Design review of a minibinder against TssJ

This site on TssJ, a type VI secretion system lipoprotein from Burkholderiales, mixes nonpolar side chains with charges of both signs across strands, loops and a helical stretch. A binder has to cover the greasy parts without stranding the polar groups that it displaces from water.

Target sequence: MDARTKRAARHATLAMAVLLTAATAGCGVAQAVGDGVVNAAKWVFTTRVKTMSVDLKGRASLNADAQGKSLSMVVRFYQLKDANTFAQLNYMQLQSDDLNLLKADLLATKDVVLQPGASASIAEPMSPDAQVVGVVAFFREPVQGRTWKLVIPKKQWKRTDPVKIEVSGSELVLVGI

Starting binder, 76 residues: PSPAEIARMTARLLEIKAQFEQAFVGYEDMKDKDLGEARRLYRRMKRLLREFKRAARNYPFPFVADLLRRRMERRL

Predicted complex (target, then binder):
Amino acid sequence: MDARTKRAARHATLAMAVLLTAATAGCGVAQAVGDGVVNAAKWVFTTRVKTMSVDLKGRASLNADAQGKSLSMVVRFYQLKDANTFAQLNYMQLQSDDLNLLKADLLATKDVVLQPGASASIAEPMSPDAQVVGVVAFFREPVQGRTWKLVIPKKQWKRTDPVKIEVSGSELVLVGI
Amino acid sequence: PSPAEIARMTARLLEIKAQFEQAFVGYEDMKDKDLGEARRLYRRMKRLLREFKRAARNYPFPFVADLLRRRMERRL
């Protein structure tokens, strides 16, 4: 066997491994572009949001009670087909009846317990049908005029990945948009 | 309780809830396919809710525990 044959076999093995990796990663969803298999695999991975990745940071002053003591809290994530109903629901409706009121739109939920001064990393599968991610910070005493709910378009993950959210006192903030 | 103890109690509650939600997904998948398996999964959900309530007894954040527990109860 000459050196050219052995070199060609190594390149074919590496090319097959790349194709197999791309096919495995794109299993069930593969799109061809005009620039070849490698470009098609890169395009598939970069044009689709597959993971709801969130870095959640709680400030030291988090969810304070009447004595100013910071409390742990629930932050709830909703993967939704549509934002309209979620955007219209008030705090009490989301706290007490979210599953029923969102039944038509709801694809997945995730609860996180956030401690004062702590950070949490969330990585959940992103539903292919999701258009938005709703976020609710369940403050013990929500303040009128302060943000306790976010609507984040799925395309935000193409700009900032992970999406960064900060929770302080009585306010929920999307960071670095 | 210490911050470390709070973290362990929180992790325990979230673990029980995660097992409950996994059983719920299995129940929803089986309820029209295998009634025996669906009933077994429903009983597991009820056991996990009881376990959650026990683990939450001394949890220092009752509002947090209540939000998590009510979510589980609404699946039943």

All structures and binding effects here are computed rather than measured, and may be mistaken.

Binder helix 1 initially lays T10 and L14 against target V113 and pairs K17 with target D111. The binder's loop residue F61 and helix 3 residues F63, V64, L67 and L68 cover a patch around target L71, V74 and F138. Further along helix 3, R71 and R74 form salt bridges with target D98 and D97, respectively. Each trial alters the working design, the best binder so far.

Trial 1 introduces L14K+F61L, which sharply decreases predicted affinity. Binder L14 rests on target V113, and F61 on target L71 and S72, but the variant cannot be placed reliably. A charge beside valine and a smaller loop side chain could each be costly. Neither is kept.

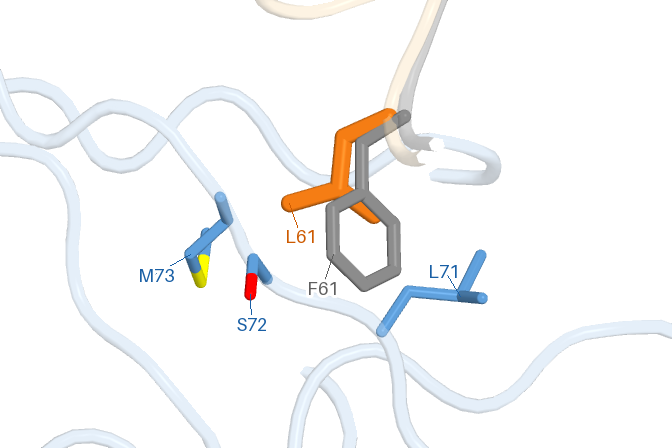
F61L overlaid on the earlier pose, with the old side chain gray, the new one orange and target L71, S72 and M73 blue. Only one of the repeated predictions is pictured each time, with dashes for its possible hydrogen bonds; the text counts only contacts that most of the models share.

With I6S+F63W in place in trial 2, the target is predicted to be engaged less well. Binder position 6 only grazes target Q115 either way. Tryptophan at 63 keeps target R140, but exchanges Q95 and F138 for L71 and a hydrogen bond to the S72 backbone. Binder F61 and R74 also lose contacts, so the larger ring may fit at its neighbours' expense.

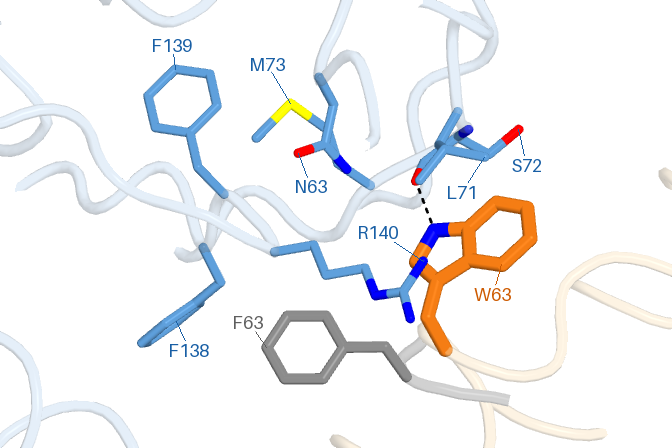
F63W among target L71, S72, F138 and R140.

Once K17H+E21W is made in trial 3, the modelled interaction is strengthened. In helix 1, histidine gives up the salt bridge to target D111, while position 21, previously without a steady partner, reaches target L99. The binder shifts, bringing L14 against target D111 and taking F63 off target Q95 and F138. New nonpolar contact may outweigh the lost ion pair, though neither substitution is isolated. Both enter the working design.

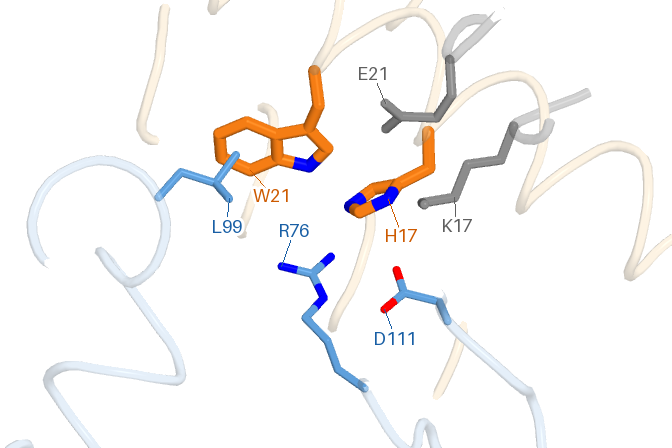
K17H+E21W near target R76, L99 and D111.

In trial 4, R71K+R75K leaves the binder's predicted hold looser. Both helix 3 lysines reproduce the arginine contacts: position 71 bonds to target D98 and the L94 and Q95 backbone, and position 75 to target D97 and the S96 backbone. The contacts do not explain the loss, and both arginines stay.

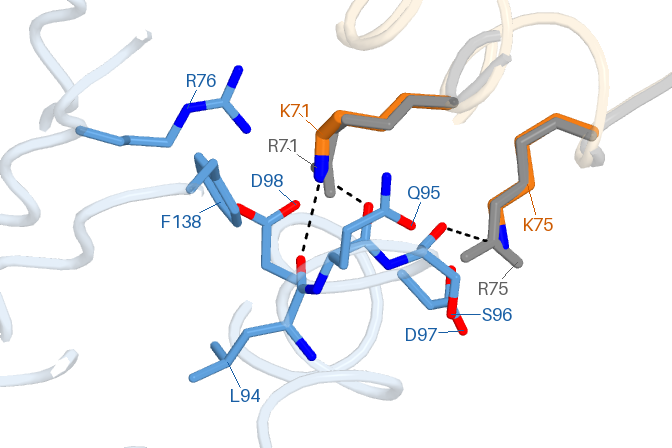
R71K+R75K beside target L94, Q95, S96, D97 and D98, with the old binder overlaid on the new pose.

The F24I+R74N change in trial 5 increases computed affinity. Binder position 24 remains peripheral, brushing target L99 instead of N100. Binder R74 has been touching target S96 and hydrogen bonding to Q95; the shorter asparagine bonds to the target S96 backbone and, through its own backbone, to target N100. The pose shifts, adding contacts for binder H17 and W21 while removing some for F61 and F63. The gain may reflect the new bonds or the reseating, and both substitutions are carried forward.

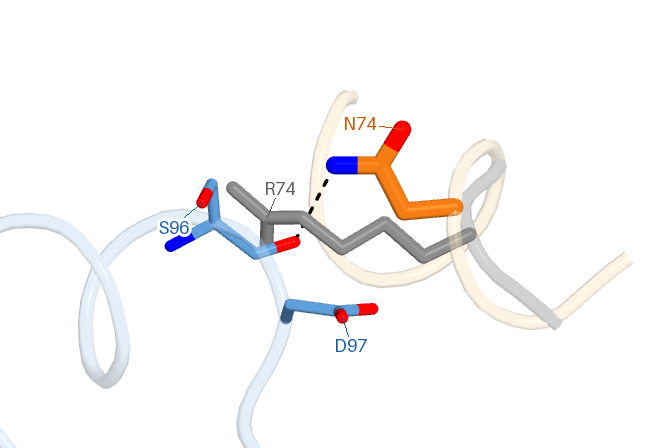
R74N near target S96 and D97, with the old binder overlaid on the new pose.

Introducing L67F in trial 6 decreases predicted affinity. Either side chain at this helix 3 position meets target V74, Q95 and F138. However, the binder moves, so H17 leaves target D111 and W21 leaves target L106 and A108, while F61 and F63 regain contacts. The cost may therefore arise in helix 1, away from the ring itself.

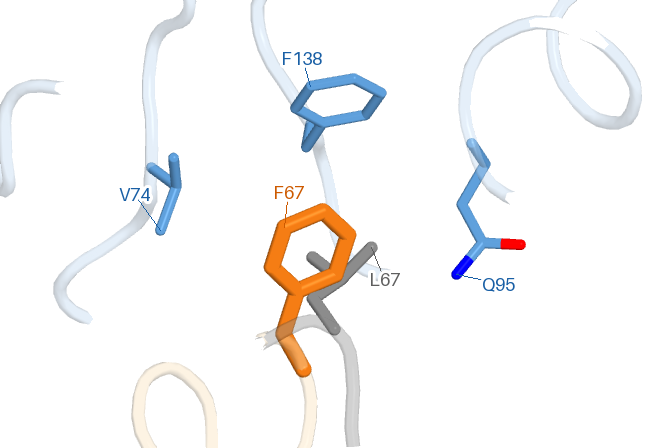
L67F against target V74, Q95 and F138.

With W21E in place in trial 7, the target is expected to be engaged better. Tryptophan covers target L99, L106, A108 and T109. The restored glutamate keeps only L99 of these but forms a salt bridge with target R76, and the shifted pose returns binder F61 to target S72 and Q115. The ion pair and reseating apparently outweigh both the lost surface and the nearby negative charges of target D98 and D111. The working design now carries K17H+F24I+R74N.

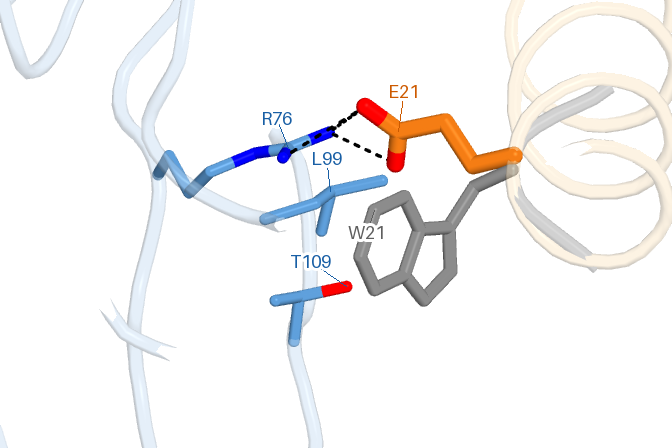
W21E near target R76, L99 and T109, with the old binder overlaid on the new pose.

Once R71L is made in trial 8, the computed interaction is severely undermined. Binder R71 pairs with target D98 and hydrogen bonds to the backbone of target L94 and Q95. Leucine merely touches target Q95, and the pose shifts. This single substitution suggests that the polar network is worth much more than relief from the like charge of target R76.

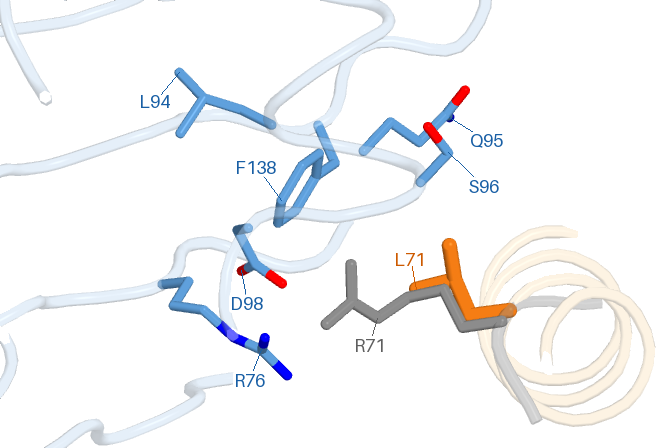
R71L among target R76, L94, Q95 and D98.

In trial 9, L67F leaves the predicted hold about as it was. The ring again meets target V74, Q95 and F138, while binder V64 loses target V74. Unlike in trial 6, there are no binder W21 contacts to forfeit, which may explain the tolerance. Leucine stays.

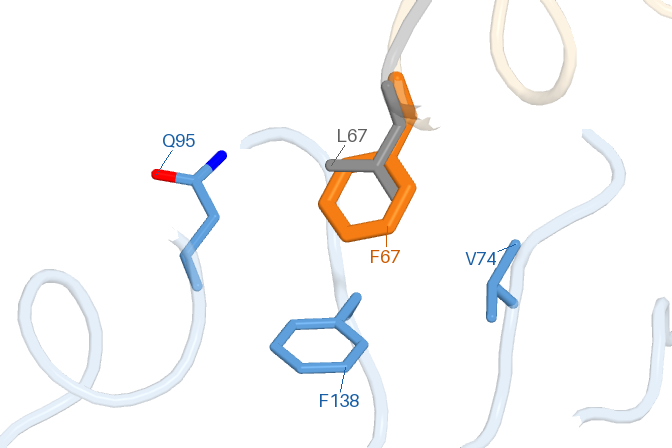
L67F beside target V74, Q95 and F138.

The Y59F+R71K change in trial 10 decreases modelled affinity. Binder loop position 59 loses a glancing contact with target V113. Lysine at 71 retains target D98 and the Q95 backbone bond but misses the L94 backbone. Arginine's broader spread of hydrogen bond donors may suit this spot better, although lysine keeps both bonds in trial 4 and is not tested alone.

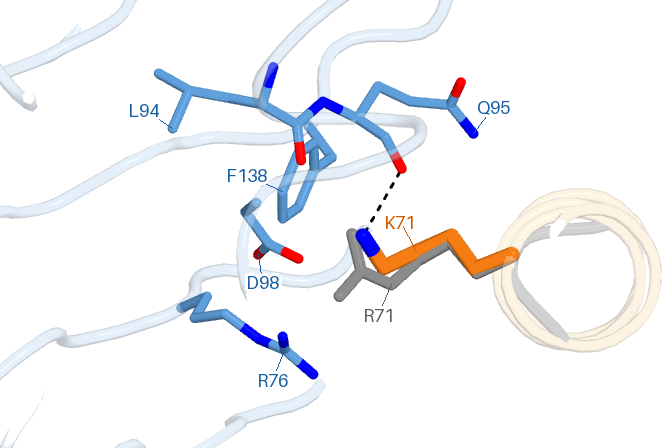
R71K near target L94, Q95 and D98, with the old binder overlaid on the new pose.

Introducing D29Q+R71T in trial 11 greatly decreases predicted affinity. Binder position 29 loses only a faint contact with target K103. Threonine at 71 makes none of arginine's bonds and ends up grazing target V113 in a different pose. Given trial 8, the missing arginine is the likelier cause.

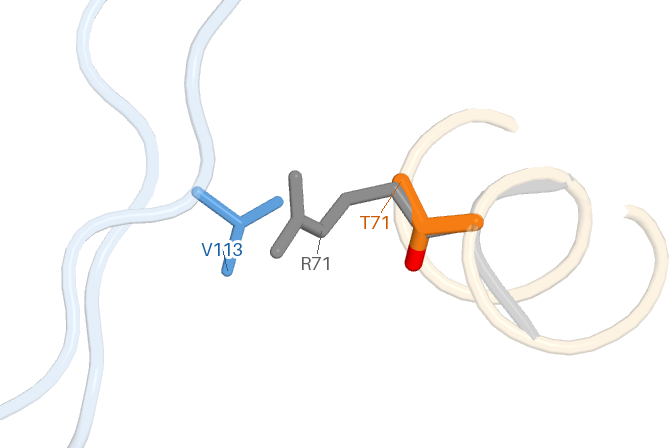
R71T and target V113, with the old binder overlaid on the new pose.

With A7E+L67F in place in trial 12, predicted engagement roughly matches the working design. Binder position 7 in helix 1 has no stable target partner as either residue, and F67 behaves as in trial 9. The added charge seems immaterial, and neither substitution is adopted.

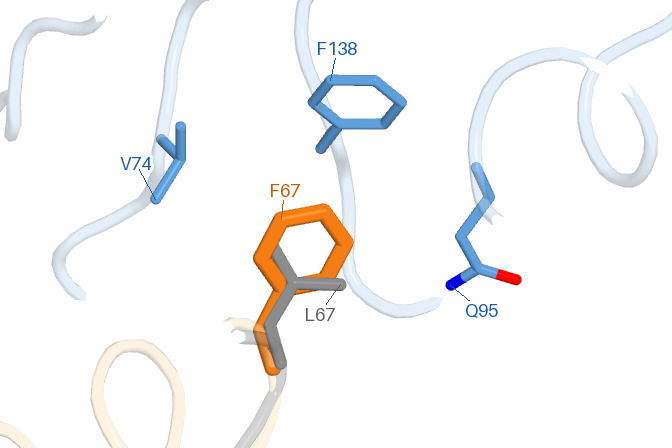
L67F with target V74, Q95 and F138.

Once E21F+L67I is made in trial 13, the modelled interaction is much weaker. Phenylalanine trades the salt bridge to target R76 for contact with target A108 and T109, keeping L99, and the pose shifts. Isoleucine retains leucine's partners. This echoes the preference for glutamate over an aromatic ring in trial 7, though isoleucine's branching near the helix backbone could also contribute.

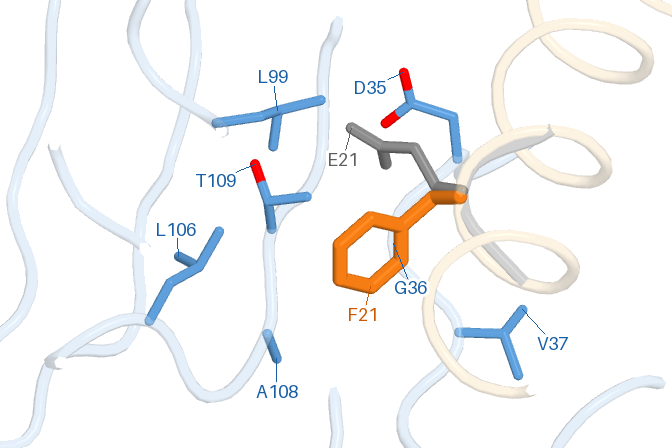
E21F near target L99, L106, A108 and T109, with the old binder overlaid on the new pose.

In trial 14, F63L+L67A leaves the predicted hold far looser. Binder F63 covers target L71, M73 and R140, and L67 covers target V74, Q95 and F138. No dependable pose emerges with both shortened, plausibly because helix 3 loses too much nonpolar surface.

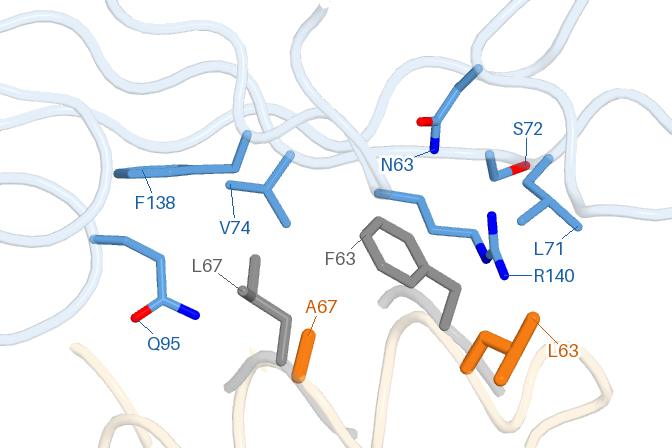
F63L+L67A overlaid on the earlier pose, beside target L71, V74, Q95, F138 and R140.

The H17W+R71Y change in trial 15 sharply decreases computed affinity. Binder H17 only skims target R76 and D111, whereas R71 holds the network around target D98. The variant's placement is too uncertain to assign contacts. Tyrosine cannot supply the salt bridge, and tryptophan may add crowding.

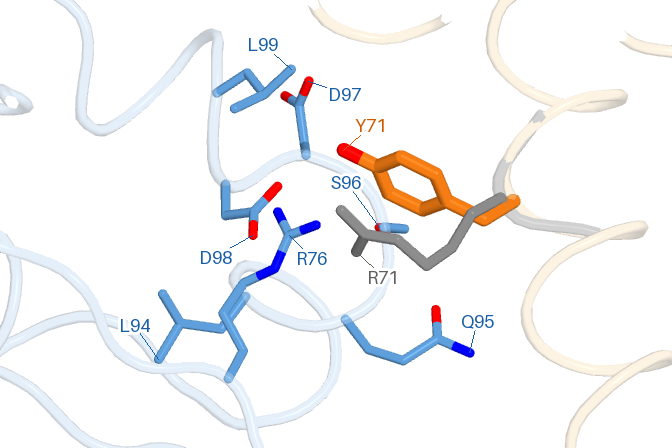
R71Y overlaid on the earlier pose, near target R76, L94, Q95 and D98.

Introducing V64I+R71N in trial 16 lowers predicted affinity by a large margin. Binder V64 nestles against target S72, M73, V74 and V113. The variant sits differently, with I64 on target F138 and N71 on target V113. Short, neutral asparagine probably cannot replace arginine, and the effect of the extra bulk at 64 cannot be separated from that loss.

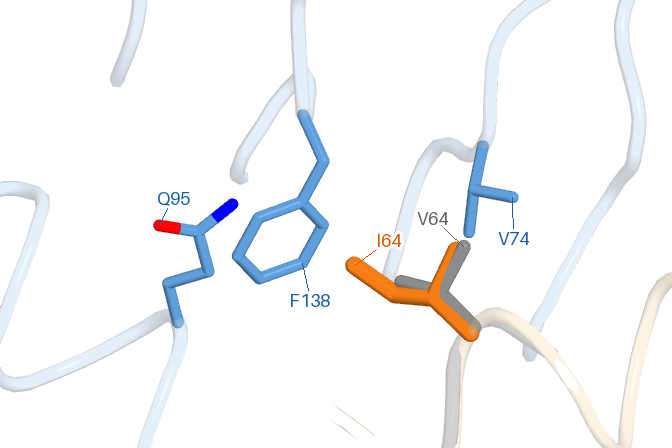
V64I near target V74, Q95 and F138, with the old binder overlaid on the new pose.

With D29E+L67F in place in trial 17, the target is predicted to be engaged about as well as before. Binder position 29 keeps its charge but no longer brushes target K103. F67 retains leucine's partners, and binder V64 again loses target V74. The working design is unchanged.

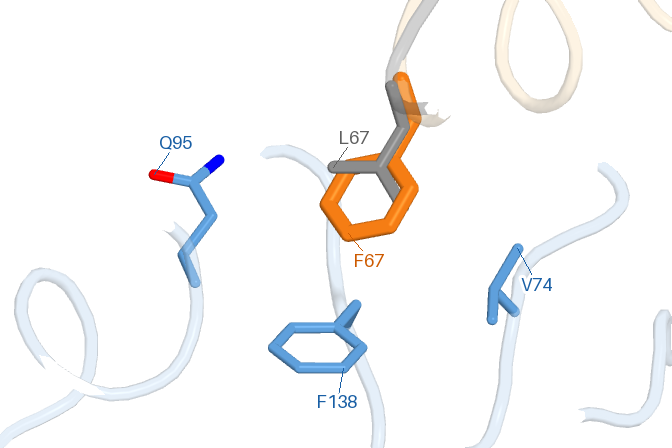
L67F next to target V74, Q95 and F138.

Once L14M+H17F is made in trial 18, the computed interaction is badly undermined. Methionine keeps target D111 and V113, and phenylalanine settles against target D111. The pose shifts, however: binder E21 loses target R76 and L99, while binder R71 now lies against both and bonds to target T109. Exchanging an ion pair for contact between two arginines may explain the drop, though neither substitution can be singled out.

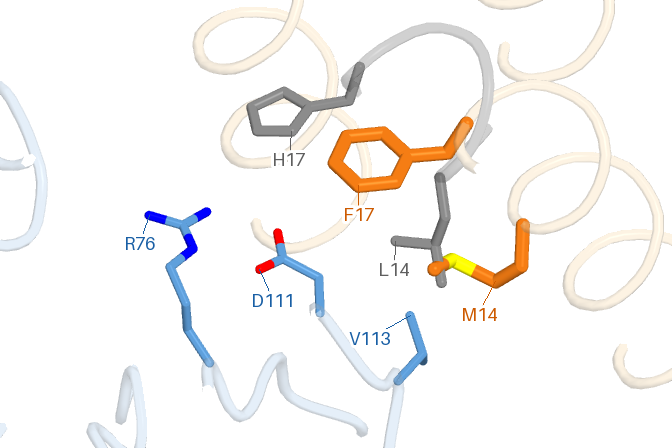
L14M+H17F beside target R76, D111 and V113.

The best design overall is that of trial 7, carrying K17H+F24I+R74N. It has a confidently modelled interface and is predicted to bind far better than the starting binder.

Final sequence: PSPAEIARMTARLLEIHAQFEQAIVGYEDMKDKDLGEARRLYRRMKRLLREFKRAARNYPFPFVADLLRRRMENRL

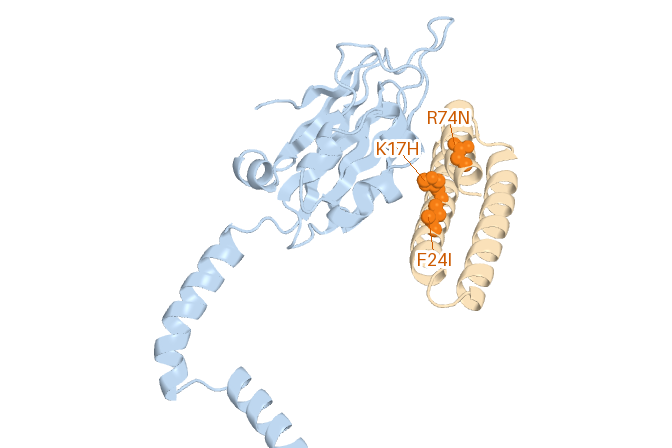
The final complex, with the target pale blue, the binder pale orange and side chains that differ from the start as orange spheres.

The predictions favor a nonpolar core flanked by two salt bridges. Binder position 71 is best as arginine, reaching target D98 and the L94 and Q95 backbone; every variant replacing it fares worse. Binder position 21 favors glutamate, opposite target R76, over an aromatic ring. Binder F61, F63, V64, L67 and L68 supply the core, with T10 and L14 covering target V113. Position 67 accepts leucine or, alongside E21, phenylalanine without gain. Binder H17, I24 and N74 are worth retaining, although their individual contributions are unresolved. On the less certain evidence of paired substitutions, the predictions disfavor shrinking the core, a charge at 14, tryptophan at 63 and large hydrophobic rings at 17.